The target is the putative mRNA interferase YoeB from Gammaproteobacteria.

Target sequence: MRSISFINDSWHDYVTLEATDKKRHKKLNGIIKEMLRSDEPSQGTGQPEALKHEYSGCYSRHLSKKERLIYRFDDECIYIVSISGHYGDH

Starting nanobody, numbered sequentially rather than by an antibody scheme: QVQLQESGGGLVQAGGSLRLSCAASGSTSSIAAMGWYRQAPGKEREFVAGISIHGIEGYADSVKGRFTISRDNDTVYLQMNSLKPEDTAVYYCAALSRNDGDDPSLYRYWGQGTQVTVSS

Here is the predicted structure of the unmutated complex.
């Protein structure tokens, strides 16, 4: 079972979502549990999509119509990159 | 209001272990997550490890596999194994909490910090 790592800003993003949207936070927690148990985190809930360009090697999954989880993984770890809905535009 | 009290820091040789504790008190029912940050001299404070109220643990890449966070009620622990000189820093407990359902803002509460020094 993989571990989870938060890129510095993403821990704040994770906790912020709990404060602002319980439904999406619950969905995010479910996705994280699924990924930790999975041999293939590139597949699963939330319509995983491989990203390109500056996010090459990362994937996104939907949390809502507007918000996405951006992550990457290797054999040992899942890396939470961003939990906001705007990728490459901050 | 949340108060945080850290303990367990100290001086240890490389390869050694320390266990940090952080007790939260006050208005703890709205805490969404607790965790640890650290700050070495001349560097920015950085995330080390966190644990959410739902039991999700997260670690900075530099400490994964060596550090373990755990929670017992309003106290969190950081077990630090295989310590390296680059782990030398002041370690701060942090709690992230909402005030109420109307305010989307998180309020961060910090402890006063505990020094961890790892000698080679």
């Amino acid at each position: 079972m993989r571990s989870i790592s938060f890129i510095n800003d993403s821990w704040h993003d994770y906790v912020t979502l709990e404060a602002t949207d319980k439904k999406r936070h619950k969905k995010l927690n479910g996705i994280i549990k699924e990924m930790l148990r999975s041999d293939e985190p590139s597949q699963g809930t939330g319509q995983p999509e491989a990203l390109k360009h500056e996010y090459s090697g990362c994937y996104s999954r939907h949390l809502s119509k507007k918000e996405r989880l951006i992550y990457r993984f290797d054999d040992e770890c899942i890396y939470i990159v961003s939990i906001s809905g705007h990728y490459g535009d901050h | 209001q949340v108060q945080l009290q850290e303990s367990g820091g100290g001086l240890v040789q490389a390869g050694g272990s320390l266990r940090l504790s952080c007790a939260a008190s006050g208005s703890t029912s709205s805490i969404a997550a607790m965790g640890w940050y650290r700050q070495a001299p001349g560097k920015e404070r950085e995330f080390v490890a966190g644990i959410s109220i739902h039991g999700i643990e997260g670690y900075a890449d530099s400490v994964k596999g060596r550090f373990t966070i755990s929670r017992d009620n309003d106290t969190v622990y950081l077990q630090m194994n295989s310590l390296k000189p680059e782990d030398t820093a002041v370690y701060y407990c942090a709690a992230l909490s909402r005030n109420d359902g109307d305010d989307p803002s998180l309020y961060r509460y910090w402890g006063q910090g505990t020094q961890v020094t790892v000698s080679s």

Every structure and every effect on binding described here is computed, not measured.

## Candidate 1: E57L

Should E57L, in the binder's CDR2, go into the affinity-maturation round?

Prediction: Optional; binding seems unaffected. E57 only grazes target I4 and F6, and leucine likewise grazes target F6 and W11, probably burying too little surface to matter. The starting design remains the incumbent, our best so far.

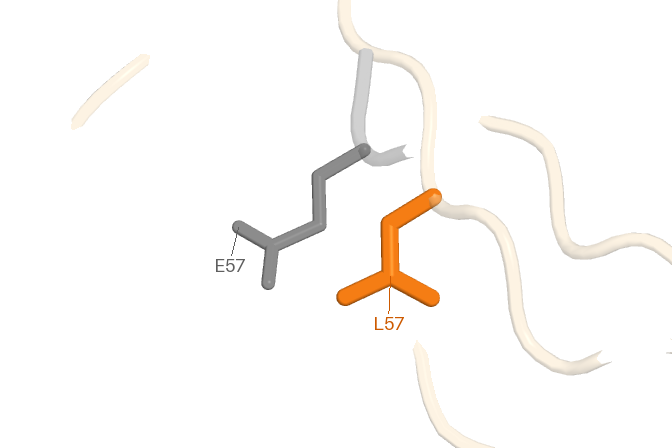
Close-up of E57L, with the old side chain gray and the new one orange; target residues, blue when drawn, are too distant here. Throughout, dashed lines are the polar contacts of just the one model drawn; some don't hold up in repeat predictions, and the text doesn't count them.

## Candidate 2: H54S

Is H54S, also in CDR2, an upgrade over the incumbent for binding?

Prediction: No, it's a sideways move. Histidine brushes target E18, H25 and N29, whereas serine hydrogen-bonds to E18. Such a bond may do little more than replace bonds to water. The change is not kept.

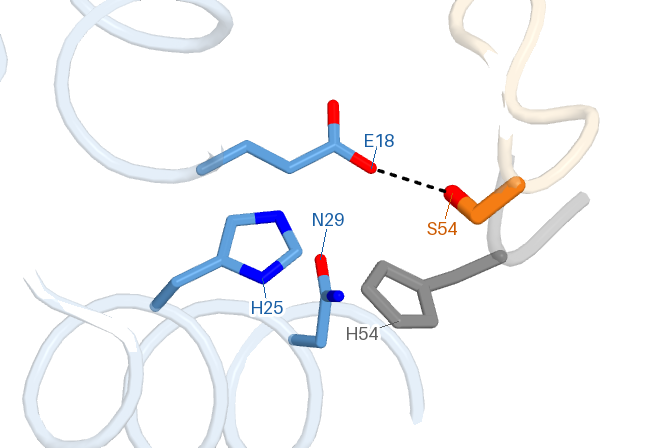
H54S beside target E18, H25 and N29.

## Candidate 3: H54S and E57R

Relative to the incumbent, does H54S together with E57R make a tighter or a looser binder?

Prediction: Tighter. S54 again bonds to target E18, while R57 only skims target W11. Elsewhere, binder D61 gains packing against target Y79, binder K64 a hydrogen bond to target S3, and binder R108 a salt bridge with target D9.

Since H54S alone is neutral, arginine appears to matter, by itself or in partnership with serine, perhaps by shifting how the nanobody sits. Both changes are carried forward.

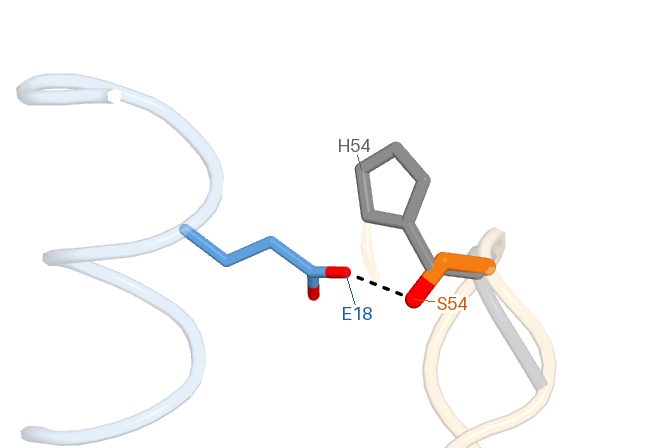
H54S and target E18, with the old binder laid onto the new pose.

## Candidate 4: Y59M

How would you characterise the impact of the CDR2 change Y59M on the bound state?

Prediction: The bound state is destabilised. Y59 makes hydrogen bonds involving the backbone with target S5 and F6, on a strand. Methionine has the same backbone, yet this variant cannot be placed reliably, so the ring may help hold the segment in position. Y59 stays.

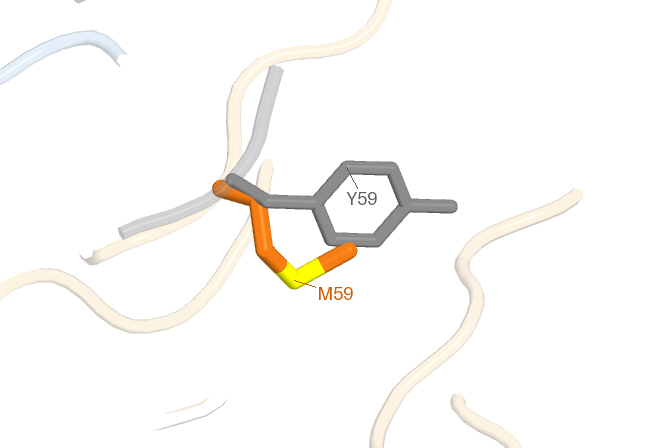
Y59M, with no target residue near enough to draw.

## Candidate 5: S54G and R98M

True or false: with S54G in CDR2 and R98M in CDR3, the nanobody binds less tightly than the incumbent.

Prediction: True, it binds less tightly. Glycine removes the hydroxyl that bonds to target E18, and methionine replaces an arginine resting against target A19. The new pose is uncertain, and we cannot divide the blame. Neither change is kept.

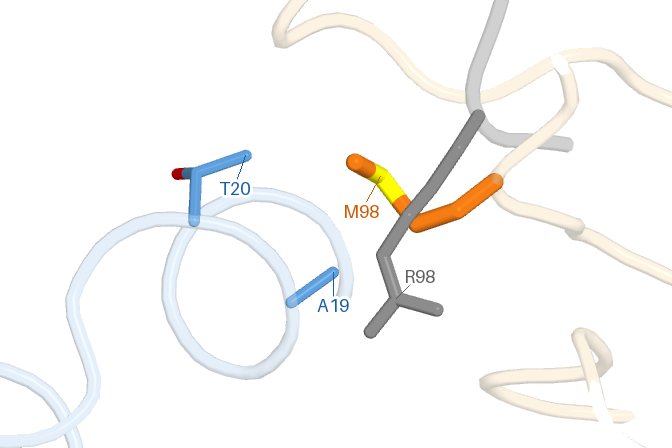
R98M beside target A19 and T20.

## Candidate 6: G58E

Does G58E, in CDR2, belong in the maturation round?

Prediction: No; it seems to undermine binding severely. G58 lies in light contact with target F6 and W11. No dependable pose emerges for glutamate, but a charged side chain would plausibly be both crowded and poorly hydrated beside those aromatic rings.

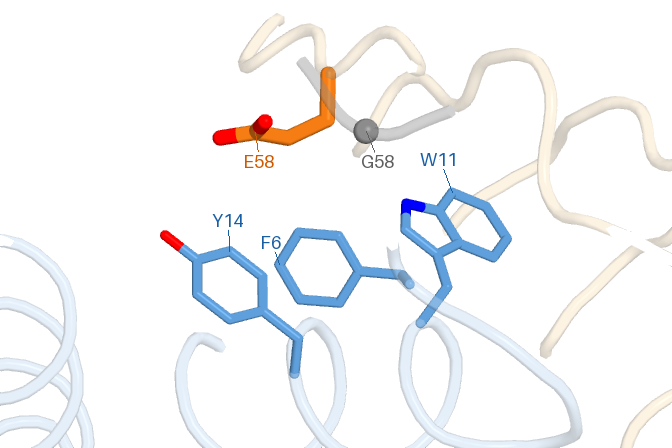
G58E beside target F6, W11 and Y14.

## Candidate 7: S52A

Is S52A, in CDR2, an upgrade for binding?

Prediction: No, it's a downgrade. In the incumbent, S52 hydrogen-bonds to target E18, and alanine lacks the hydroxyl to do so. That loss is the likely cause, although the variant's placement is too doubtful to read its contacts. Serine stays.

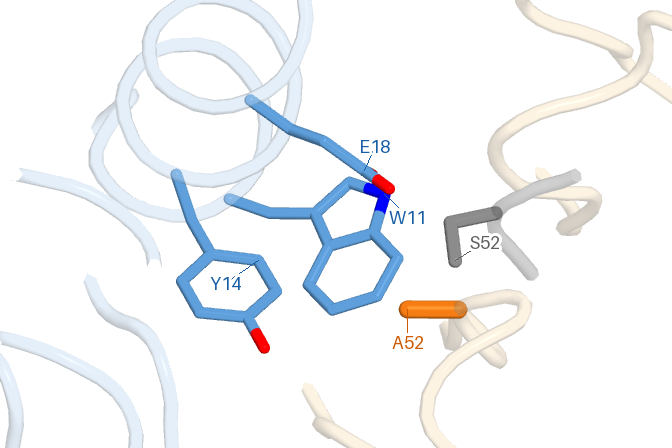
S52A beside target W11, Y14 and E18.

## Candidate 8: G58Y

Is the G58Y variant a tighter or a looser binder than the incumbent?

Prediction: Much looser. Tyrosine might seem a natural partner for target F6 and W11, which glycine scarcely reaches, but the complex finds no convincing arrangement. With glutamate also failing here, lack of room is a better explanation than charge alone.

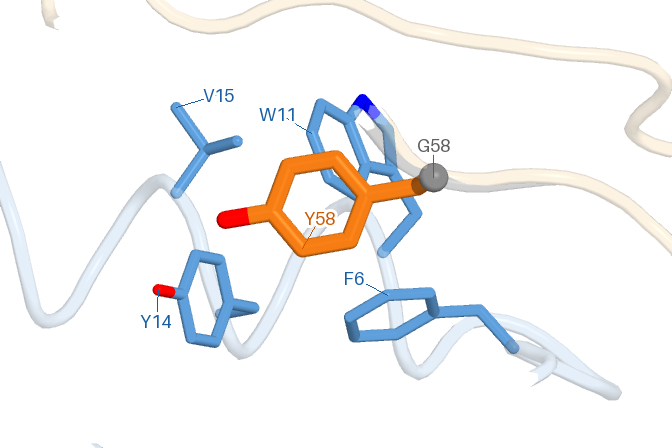
G58Y laid onto the earlier design's pose, near target F6, W11, Y14 and V15.

## Candidate 9: A33R

What does A33R, in CDR1, do to the bound state?

Prediction: It is strongly destabilised. Alanine's methyl group sits against V15 on the target's helix. Arginine's contacts cannot be established, but its length and charge probably suit this close, nonpolar spot badly. A33 stays.

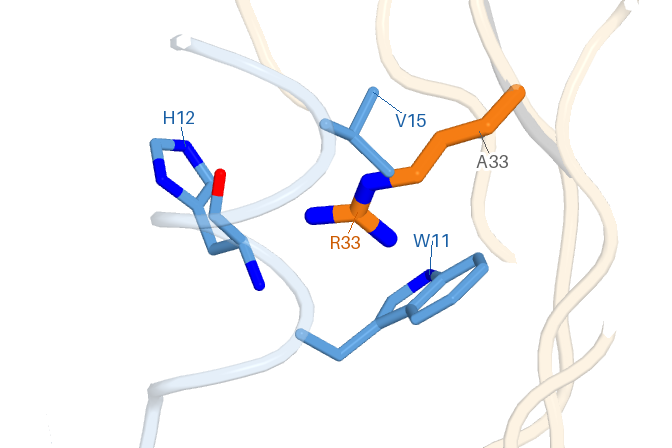
A33R laid onto the earlier design's pose, near target W11, H12 and V15.

## Candidate 10: L106H

True or false: the CDR3 variant L106H binds less tightly than the incumbent.

Prediction: True, its hold is weaker. L106 lies against target V15 and T16 and has a backbone hydrogen bond with target H12. Histidine leaves the pose unsettled; its flat, polar ring presumably replaces leucine's hydrophobic surface poorly.

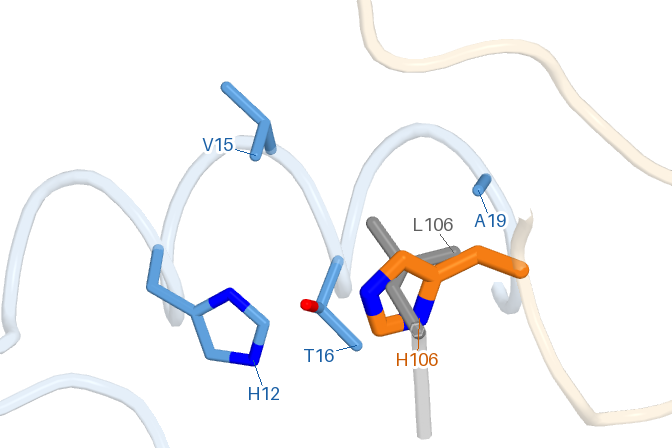
L106H beside target H12, V15, T16 and A19.

## Candidate 11: I56T

Should I56T, in CDR2, go into the maturation round?

Prediction: Yes; it seems to boost binding. Isoleucine and threonine both lean on target Y14, so the contacts do not explain the gain. Threonine keeps the branched shape while being smaller and more polar, which may suit this spot. T56 joins the incumbent.

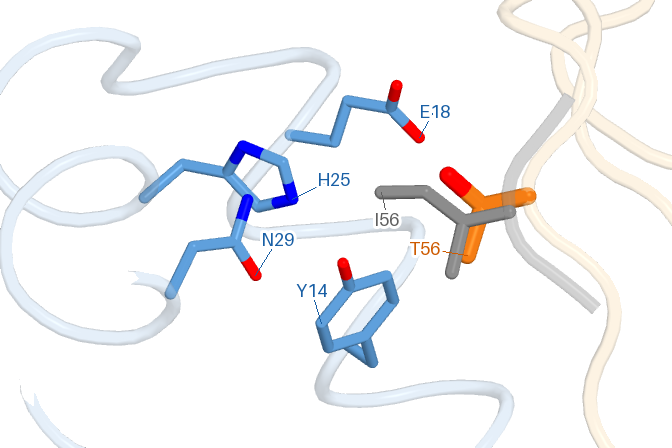
I56T beside target Y14, E18, H25 and N29.

## Candidate 12: R108Y

Is R108Y, in CDR3, an upgrade over this new incumbent?

Prediction: No, it's a step down. Tyrosine preserves the packing against target H12 but gives up the salt bridge to target D9. Binder F47 also loses its packing with target F6, and binder L106 with target T16. A new hydrogen bond from binder T56 to target Y14 apparently cannot compensate, and R108 stays.

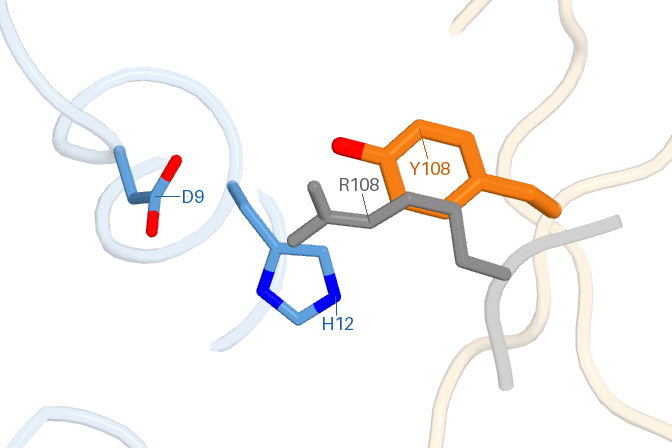
R108Y beside target D9 and H12.

## Candidate 13: I51M

Does I51M, in CDR2, give a tighter or a looser binder?

Prediction: Neither; affinity roughly matches the incumbent's. Both side chains make only glancing contact with target W11, so this exchange of hydrophobic residues probably alters little at the interface. I51 is retained.

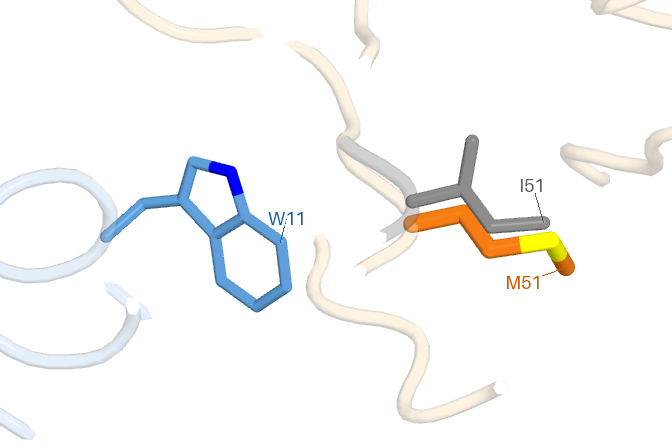
I51M beside target W11.

## Candidate 14: L96V

How would you characterise the effect of L96V, in CDR3, on the bound state?

Prediction: The bound state is greatly stabilised. Leucine presses against target H12 and V15, whereas valine keeps only H12, and binder L106 also loses its packing with target V15. These losses do not account for the improvement; perhaps the shorter side chain lets the loop settle with less strain. V96 is carried forward.

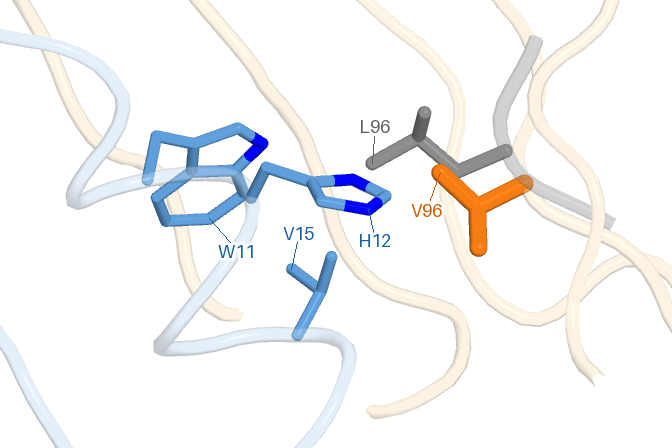
L96V beside target W11, H12 and V15.

## Candidate 15: S97T

True or false: S97T, next door in CDR3, makes binding less tight.

Prediction: True, binding loosens. Neither serine nor threonine touches the target consistently, so the contacts offer no explanation. The added methyl group may disturb the loop's shape. S97 stays.

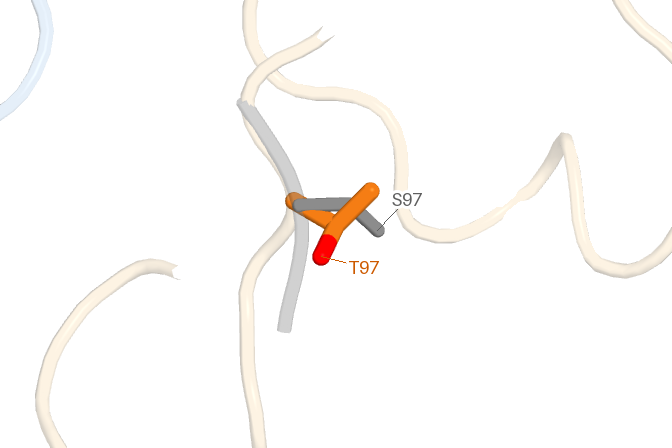
S97T, with no target residue near enough to draw.

## Candidate 16: A32V

Should A32V, in CDR1, go into the maturation round?

Prediction: Optional; binding seems about the same. Valine turns alanine's faint touch on target A19 into proper packing, and binder R98 also comes to rest against that residue. More contact need not mean better predicted binding, and the incumbent keeps A32.

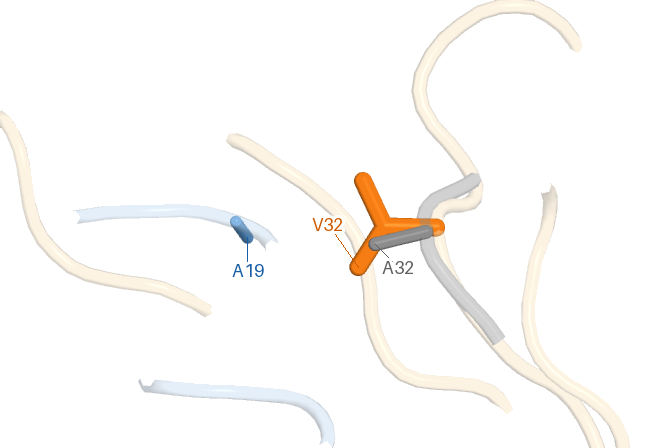
A32V beside target A19.

## Candidate 17: S52T

Is S52T an upgrade over the incumbent?

Prediction: No, it's a large downgrade. Threonine retains a hydroxyl, yet it lies against target W11 and lacks serine's hydrogen bond to target E18. Alanine cannot make that bond either, which suggests that the position needs a well-aimed hydroxyl; threonine's methyl may add crowding too.

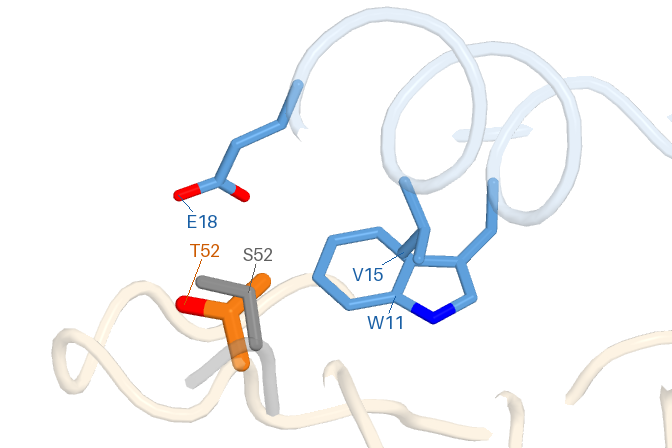
S52T beside target W11, V15 and E18.

## Candidate 18: A33S and G50W

With A33S in CDR1 and G50W in CDR2, is the nanobody a tighter or a looser binder?

Prediction: Far looser. In the incumbent, A33 meets target V15 and G50 just reaches target W11; the variant has no trustworthy pose. Serine adds polarity at a nonpolar contact and tryptophan adds great bulk, so either or both could be responsible. Neither is kept.

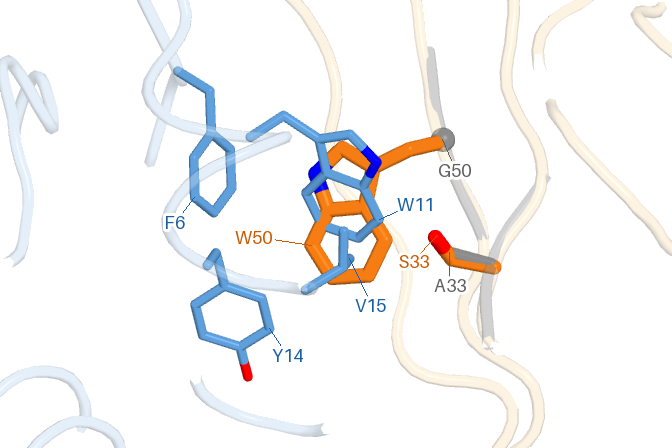
A33S and G50W laid onto the earlier design's pose, near target F6, W11, Y14 and V15.

## Candidate 19: G58W

What is the impact of G58W on the bound state?

Prediction: It is severely destabilised. Glycine fits beside target F6 and W11, while tryptophan leaves the binding mode unresolved. Glutamate, tyrosine and tryptophan all fare badly here, suggesting that the backbone comes too close to the target to admit a large side chain.

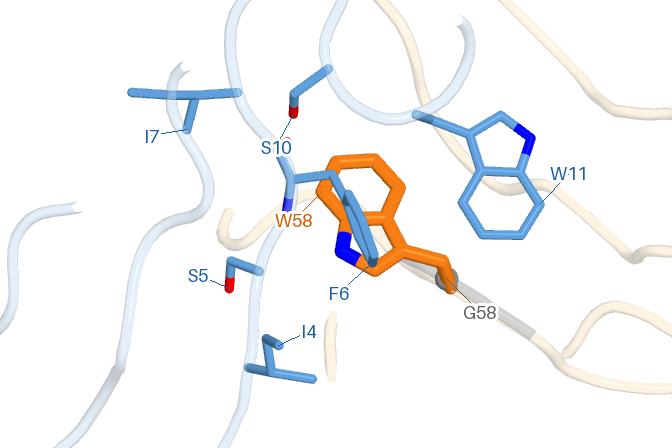
G58W laid onto the earlier design's pose, near target I4, S5, F6, I7, S10 and W11.

## What the target asks of a binder

The best design is candidate 14, carrying H54S, I56T, E57R and L96V. It is predicted to bind far better than the starting nanobody, with a confidently modelled interface.

Final sequence: QVQLQESGGGLVQAGGSLRLSCAASGSTSSIAAMGWYRQAPGKEREFVAGISISGTRGYADSVKGRFTISRDNDTVYLQMNSLKPEDTAVYYCAAVSRNDGDDPSLYRYWGQGTQVTVSS

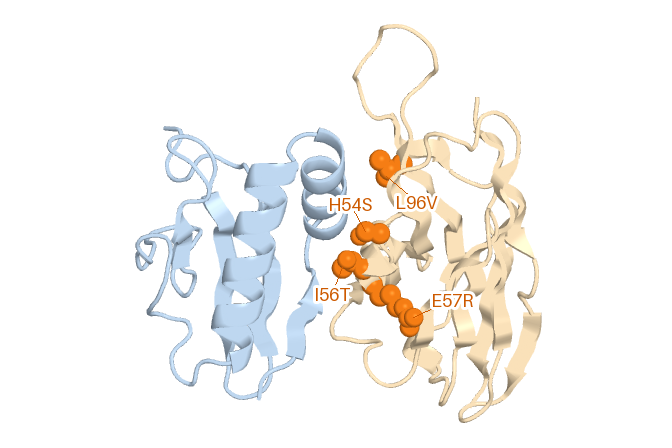
The whole final complex, with the target pale blue, the binder pale orange and side chains that differ from the start as orange spheres.

Along the target's helix, the predictions favor modest, mostly nonpolar side chains: binder A33 against target V15, V96 against target H12, T56 against target Y14, and L106 against target T16 and A19. The binder's aromatic F47 covers target F6 and W11.

Around this packing, they favor specific polar partners: serines at binder 52 and 54 for target E18, and arginine at 108 for target D9. Binder R57 is favored alongside S54 despite little direct contact, and binder R98 bonds to the backbone of target A19. On the target's strand, binder Y59 pairs backbone to backbone with F6, while framework D61 bonds to target S5 and framework K64 to target S3, I4 and S5.

The predictions argue against large side chains at binder 58, arginine at 33, histidine at 106, and giving up the hydrogen bond at 52 or the salt bridge at 108. Even serine to threonine is costly at 52 and 97. Overall, they favor a close, uncrowded fit over simply adding contacts.